Designing a small helical binder against a bacterial lipoprotein

A surface that mixes greasy and charged side chains poses a chemical problem: a binder must cover the nonpolar groups without stripping water from charges it cannot pair. Our target, a lipoprotein from Gammaproteobacteria, presents such a surface across strands, loops and a short stretch of helix. Every structure and every change in binding described here comes from computation, and none from measurement.

The target sequence: MRKFMLFLLPLFIAACAASGEQRDKFDEMAVYDRHAGATQSWVRYTSIRNWYAVGIHSVVFEMDRNRHYLVELIGPCDLDLDSAIAMRLVNTRRNVLSEFDRVVVGGQQCQIQSIRRLDLEAVQAELEDKDRSLPDGQGSLETETDQSSGGT

The starting binder, 94 residues long: DELLEMMLRFFEGNYEDAEKVVKEAKKKLDLSNPAHKALFEALKAKKEEIKKIVKEAKEALKNDPSEETFEKGKAVLFPALDSLYGLWEQVKAQ

Computed backbone of the complex, before any changes:
Amino acid sequence: MRKFMLFLLPLFIAACAASGEQRDKFDEMAVYDRHAGATQSWVRYTSIRNWYAVGIHSVVFEMDRNRHYLVELIGPCDLDLDSAIAMRLVNTRRNVLSEFDRVVVGGQQCQIQSIRRLDLEAVQAELEDKDRSLPDGQGSLETETDQSSGGT
Amino acid sequence: DELLEMMLRFFEGNYEDAEKVVKEAKKKLDLSNPAHKALFEALKAKKEEIKKIVKEAKEALKNDPSEETFEKGKAVLFPALDSLYGLWEQVKAQ
Repeated sequence: MRKFMLFLLPLFIAACAASGEQRDKFDEMAVYDRHAGATQSWVRYTSIRNWYAVGIHSVVFEMDRNRHYLVELIGPCDLDLDSAIAMRLVNTRRNVLSEFDRVVVGGQQCQIQSIRRLDLEAVQAELEDKDRSLPDGQGSLETETDQSSGGT
Repeated sequence: DELLEMMLRFFEGNYEDAEKVVKEAKKKLDLSNPAHKALFEALKAKKEEIKKIVKEAKEALKNDPSEETFEKGKAVLFPALDSLYGLWEQVKAQ
């Protein structure tokens, strides 16, 4: 006949780590990243109403109907992204932003690395709690549709 | 088909961008300076790595033109591109 039960099996994992208090290093990119959804391959838009850089290599696109997307870029254009006043979106299908697309800033191309739906209201609320605000927008956007390829 | 061609051009286009970076770095660096030469050799080595990655991703796509195969190729490519563009940042700081 059998044994008794043993105890003390389920120890709660104490997530240790007092993560230190990092109040003097506000990381604005982390706010956006926290409020962005899963990656998606494409999104249809009627208009892109505004854009601005966040962090080193990301852009927020503000689209029609209060839809917003956090877009991560990779390429040589990212060195001047935060100071840019003009951007050109080179897409493969009219009115679609996709993982195949590129942006041009200062004559340099970047590849779109990821597209994630962004909860901009949540971002705004978190920034305002820290006495910060959303950027106003950096400049112009021009769209060029190239149906032959998403590359050069 | 059209989707396969877009996927193949995606990889080829990113390799072409890497080539352009190395060409621009050669113009900007003074290769008689040992530090500049080391930086340029690192850029060239990374470009050759990207060339291999792109070749393998294109071959895999030709054998299996699926989203899964495309995503696997991107997962290998993007860290290598990130390394290349980090080296390019160092070139621009010279």

Initially, binder helix 1 lies against target F100, R102 and Q111, while helix 3 runs past target E99, Q113, I74, P76 and L79. Substitutions are always in the binder. Each round is compared with the baseline, the best design so far, and its substitutions are kept only if it becomes the new baseline.

Round 1 combines R9E, D82Y and Y85S and is predicted to be neutral. On helix 3, Y82 rests on target I74, which the aspartate only grazed, while S85 trades packing on target I74, G75 and P76 for a hydrogen bond to the G75 backbone. E9, on helix 1, hydrogen-bonds to target S148. Gains and losses may cancel.

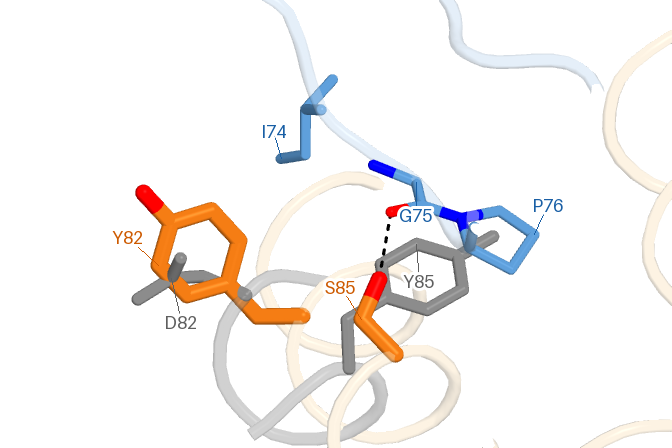
Y85S and D82Y beside target I74, G75 and P76, with old side chains in gray, new ones in orange and target residues in blue. These views use one predicted model apiece and draw its polar contacts as dashes; a bond that most other predictions lack is treated as absent in the text.

Round 2, F78L on helix 3, is predicted to be strongly deleterious. The phenylalanine spans target I74 and Q113, whereas leucine reaches only Q113. Binder N14 also loses its hydrogen bond to target Q111. Leucine is hydrophobic too, so the ring's size or shape probably matters.

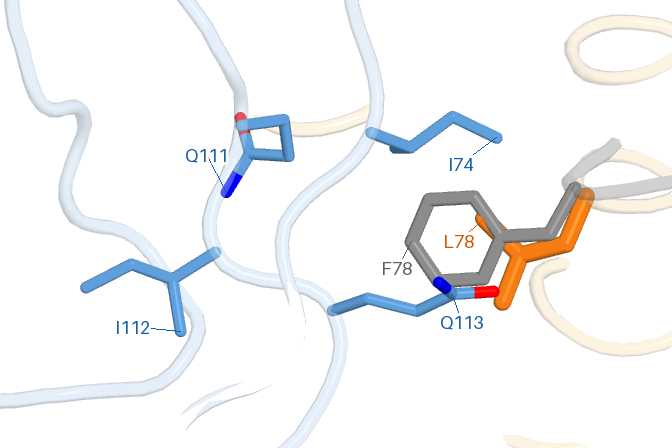
F78L with target I74, Q111, I112 and Q113.

In round 3, M7R on helix 1 is predicted to be beneficial and enters the baseline. Both side chains lie against target F100, so the contacts do not explain the gain. Arginine can stack its positive guanidinium group on an aromatic ring, which is one possibility.

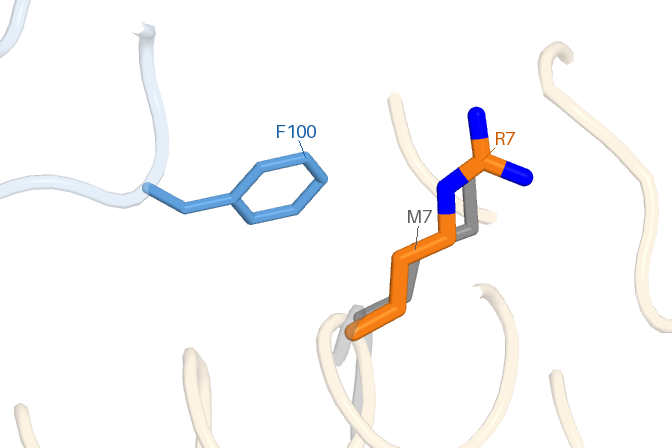
M7R next to target F100.

Round 4 tries N14D on helix 1, and the design ranks far lower. The asparagine touches and hydrogen-bonds to target Q111, but the variant cannot be placed reliably on the target. The two side chains are nearly the same shape, which suggests that negative charge is poorly tolerated here.

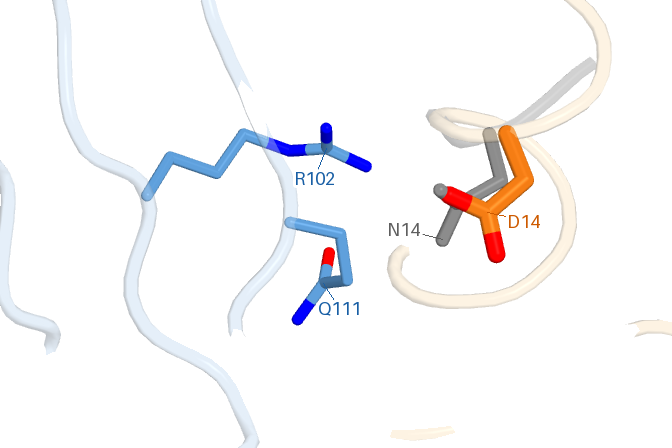
N14D with target R102 and Q111.

Round 5 pairs N14D with L81V and also ranks far lower. In the baseline, L81 on helix 3 touches target I74; the variant again has no trustworthy binding geometry. Since N14D does this alone, we learn little about valine.

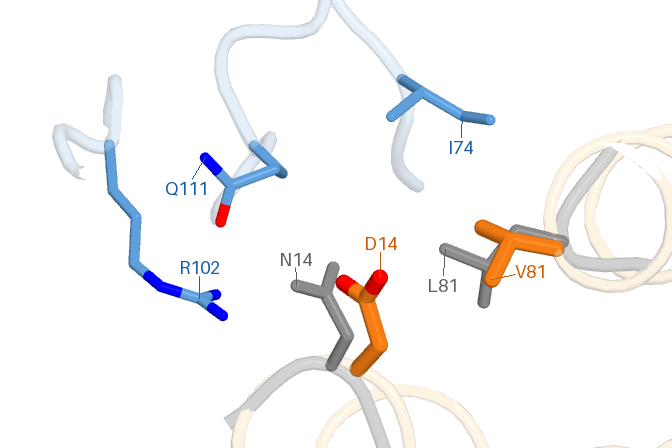
N14D and L81V, laid onto the baseline's pose, near target I74, R102 and Q111.

For round 6, D17L with F70Q, the prediction is severe harm. The pair removes a salt bridge from helix 1 to target R102 and a helix 3 ring that lies on target F100. The resulting pose is uncertain, and either loss could be responsible.

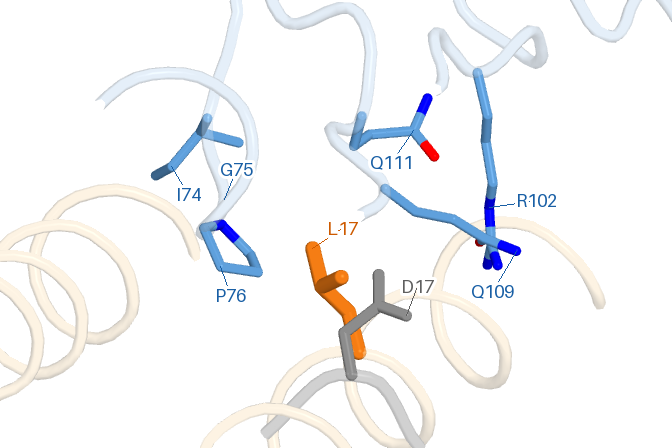
D17L with target I74, P76, R102, Q109 and Q111.

Round 7 brings E2S and R7Y, together predicted to be harmful. Near the binder's N-terminus, S2 lets go of target G151. Y7 still meets target F100, but binder L3 no longer does. A bulky, uncharged ring may suit this cluster less than arginine, although the substitutions are not tested separately.

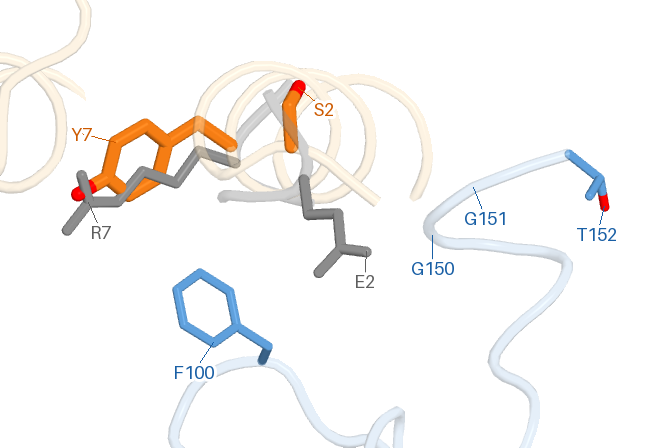
E2S and R7Y with target F100, G150, G151 and T152.

F78I, in round 8, ranks much lower. Isoleucine keeps contact with both target I74 and Q113, so a missing partner cannot explain it. Taken with F78L, this suggests that a flat aromatic face fits in a way that branched aliphatic chains cannot.

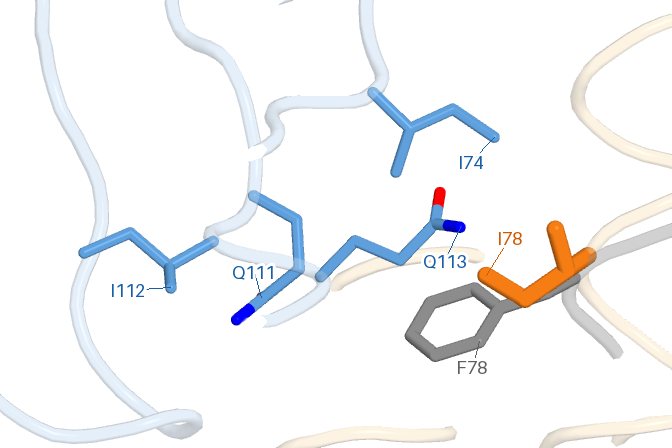
F78I with target I74, Q111, I112 and Q113.

Round 9 combines E2S, F10Y and D17L and is predicted to be highly deleterious. S2 again loses its contact, while Y10 on helix 1 keeps the phenylalanine's partners, target F100 and Q111. L17 abandons the salt bridge to target R102 and lies on Q109, C110 and Q111. The binder shifts, separating its F78 from target I74 and its Y85 from target P76. Both variants carrying D17L fare badly, hinting that the salt bridge holds the binder in register.

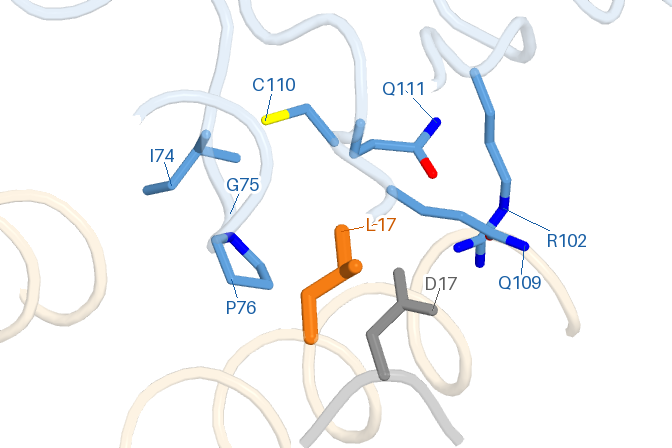
D17L with target R102, Q109, C110 and Q111.

Round 10, with E2D, K20R and F78Y, ranks far below the baseline. D2 has no lasting contact, and position 20 only brushes the target with either side chain. Y78 retains target I74 and Q113, leaving the drop unexplained by contacts. Given the other results at 78, the added hydroxyl is a reasonable suspect, but it is not isolated.

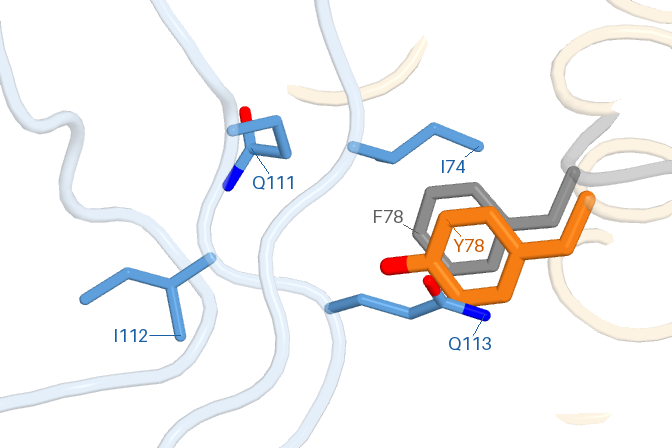
F78Y with target I74, Q111, I112 and Q113.

Round 11, E2N alone, is predicted to be harmless, with no gain either. The contact with target G151 disappears, so it probably contributes little. That points suspicion toward the accompanying substitutions in rounds 7, 9 and 10.

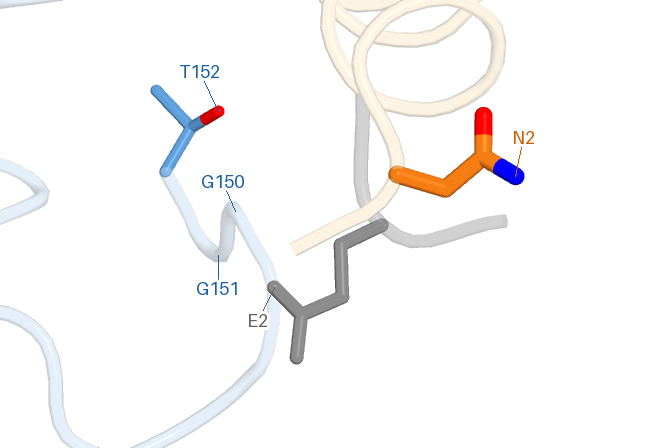
E2N near target G150, G151 and T152.

In round 12, N14L and D82R are predicted to be strongly beneficial, and both join the baseline. L14 lies on target Q111 without the old hydrogen bond, which appears dispensable. Where D82 only grazed target I74, R82 forms salt bridges with target E72 and D78, hydrogen-bonds to H57, Q113 and the L73 backbone, and rests against H57 and I74. Arginine suits such an acidic patch, with a long nonpolar stem and a positive tip that donates several hydrogen bonds. This network is the likelier source of the gain, although leucine's share is unknown.

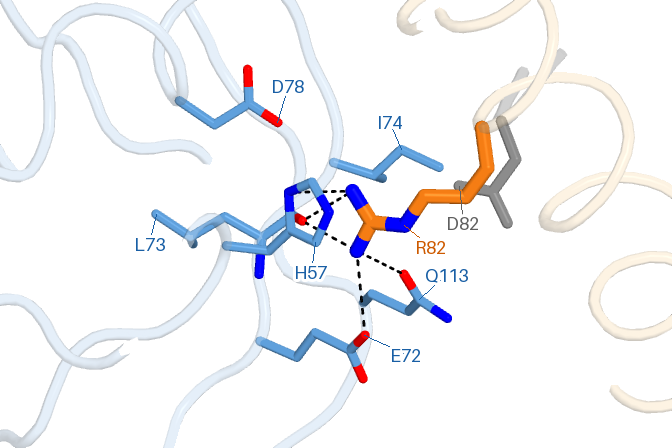
D82R among target H57, E72, L73, I74, D78 and Q113.

Round 13 introduces R9N, F10N and K74N, a combination predicted to be very harmful. Position 9 loses only a glancing contact. N10 hydrogen-bonds to target Q111 but leaves F100, as does binder F70. N74, on helix 3, gives up the salt bridge to target E99. Binder R7 pairs with E99 instead, apparently without making up for these losses.

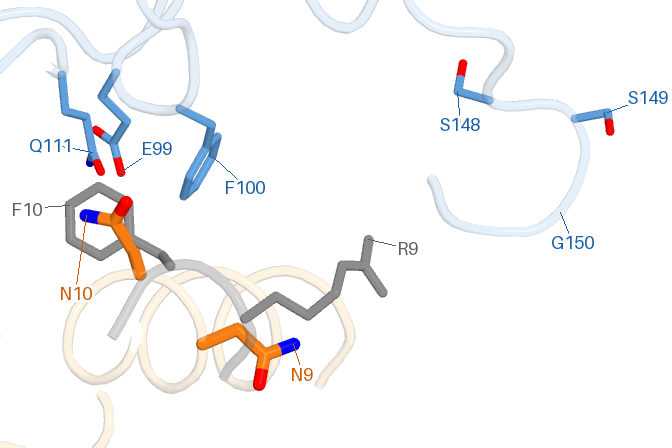
F10N and R9N with target E99, F100, Q111 and S148 to G150.

The predicted effect of R9I with E89V, in round 14, is neutral. I9 drops a faint contact with target G150, and V89 on helix 3 touches target L79 just as glutamate does. Both positions seem permissive.

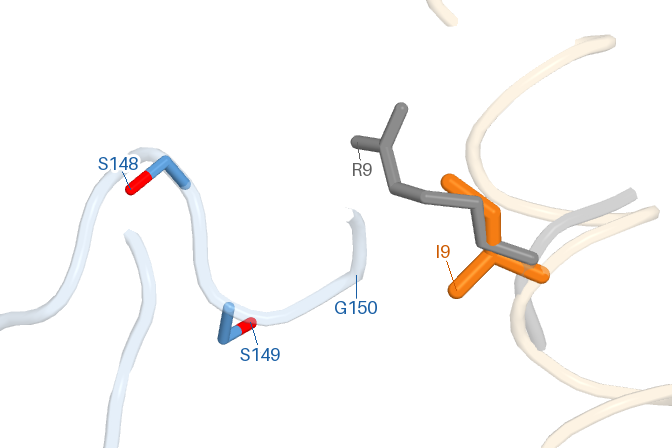
R9I near target S148, S149 and G150.

Round 15, comprising F10Y, E56D and F70Y, ranks higher and becomes the baseline. Y10 keeps its packing on target F100 and Q111 and adds a hydrogen bond to the target I112 backbone. Y70 moves from target F100 to E99, which it touches and hydrogen-bonds. Position 56, on helix 2, has no steady target contact before or after. The two new hydroxyls plausibly explain the gain, though neither is tested alone. F10Y also appeared in round 9: a poor combination does not condemn each member.

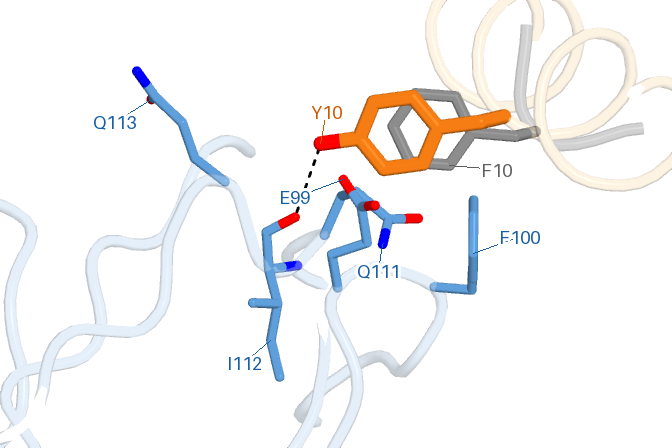
F10Y with target E99, F100, Q111, I112 and Q113.

Y10I, in round 16, is predicted to be deleterious. Isoleucine still touches target F100 and Q111 but cannot hydrogen-bond to the I112 backbone. Binder Y70 and K74 also lose their polar bonds to target E99, and Y85 leaves target I74, so the tyrosine may help seat helix 3.

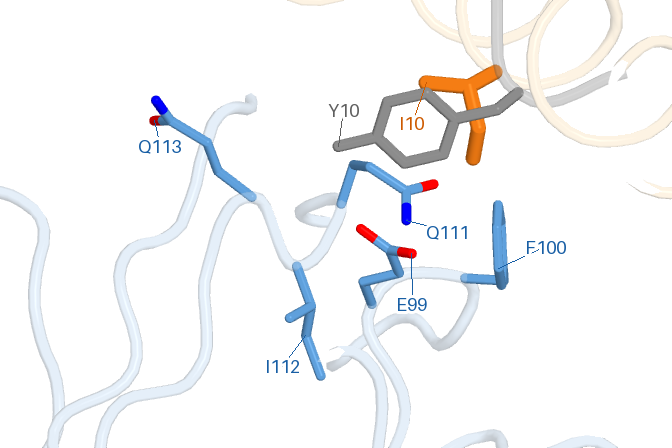
Y10I with target E99, F100, Q111, I112 and Q113.

Round 17 tests M6T with Y10S, and this design ranks lower. On helix 1, T6 preserves methionine's contact with target F100. S10 hydrogen-bonds to target Q111 but loses F100 and the I112 backbone. A hydroxyl seems insufficient without the ring that gives it reach, though M6T may contribute.

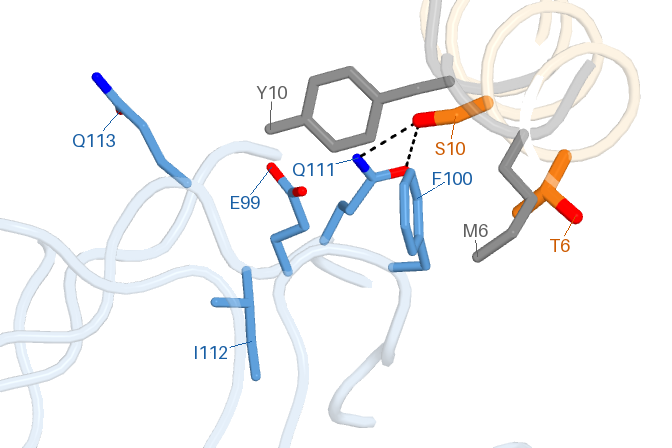
Y10S and M6T with target E99, F100, Q111, I112 and Q113.

Round 18 makes F78E, L81F and R82K, with a large predicted penalty. E78 loses target I74 and puts negative charge near target E72. F81 stays on target I74. Of arginine's network, K82 keeps only the salt bridge to target E72, and the binder shifts. Repulsion and lost hydrogen bonds probably both count.

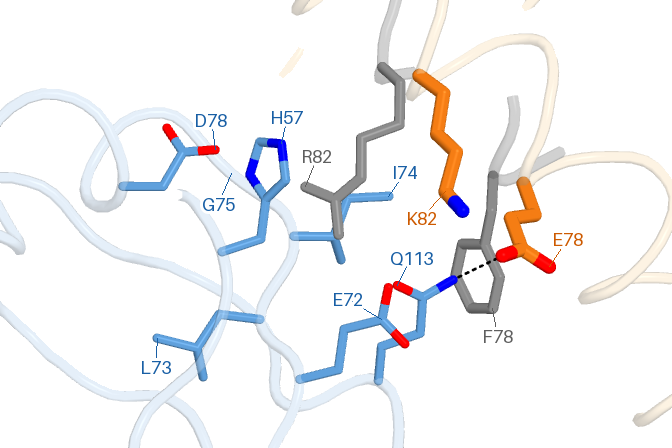
R82K and F78E with target H57, E72, L73, I74, D78 and Q113.

The best design is therefore the one from round 15, carrying M7R, F10Y, N14L, E56D, F70Y and D82R. It ranks far above the start, and its interface is predicted with confidence.

Its sequence: DELLEMRLRYFEGLYEDAEKVVKEAKKKLDLSNPAHKALFEALKAKKEEIKKIVKDAKEALKNDPSEETYEKGKAVLFPALRSLYGLWEQVKAQ

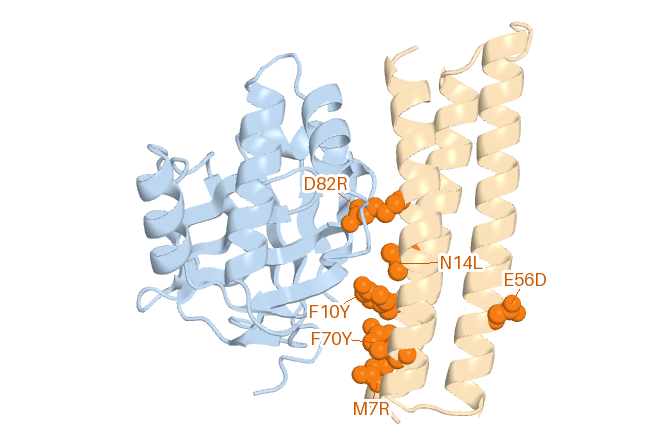
The final complex, with the target in pale blue, the binder in pale orange and side chains that differ from the start as orange spheres.

What does this target want? On binder helix 3, the predictions favor phenylalanine at 78, across target I74 and Q113, and arginine at 82, reaching target E72 and D78. L81 and Y85 add cover over target I74, while Y70 and K74 supply a hydroxyl and a positive charge for target E99. On helix 1, they favor L3, M6 and R7 around target F100, tyrosine at 10 to reach the target I112 backbone, an uncharged side chain such as leucine at 14, and aspartate at 17 opposite target R102. Binder positions 2, 9 and 89 appear tolerant. The predictions argue against aspartate at 14 and against replacing F78 even with a similar residue, and, mostly from combined substitutions, against shrinking the side chain at 10 or giving up the charge pair at 17.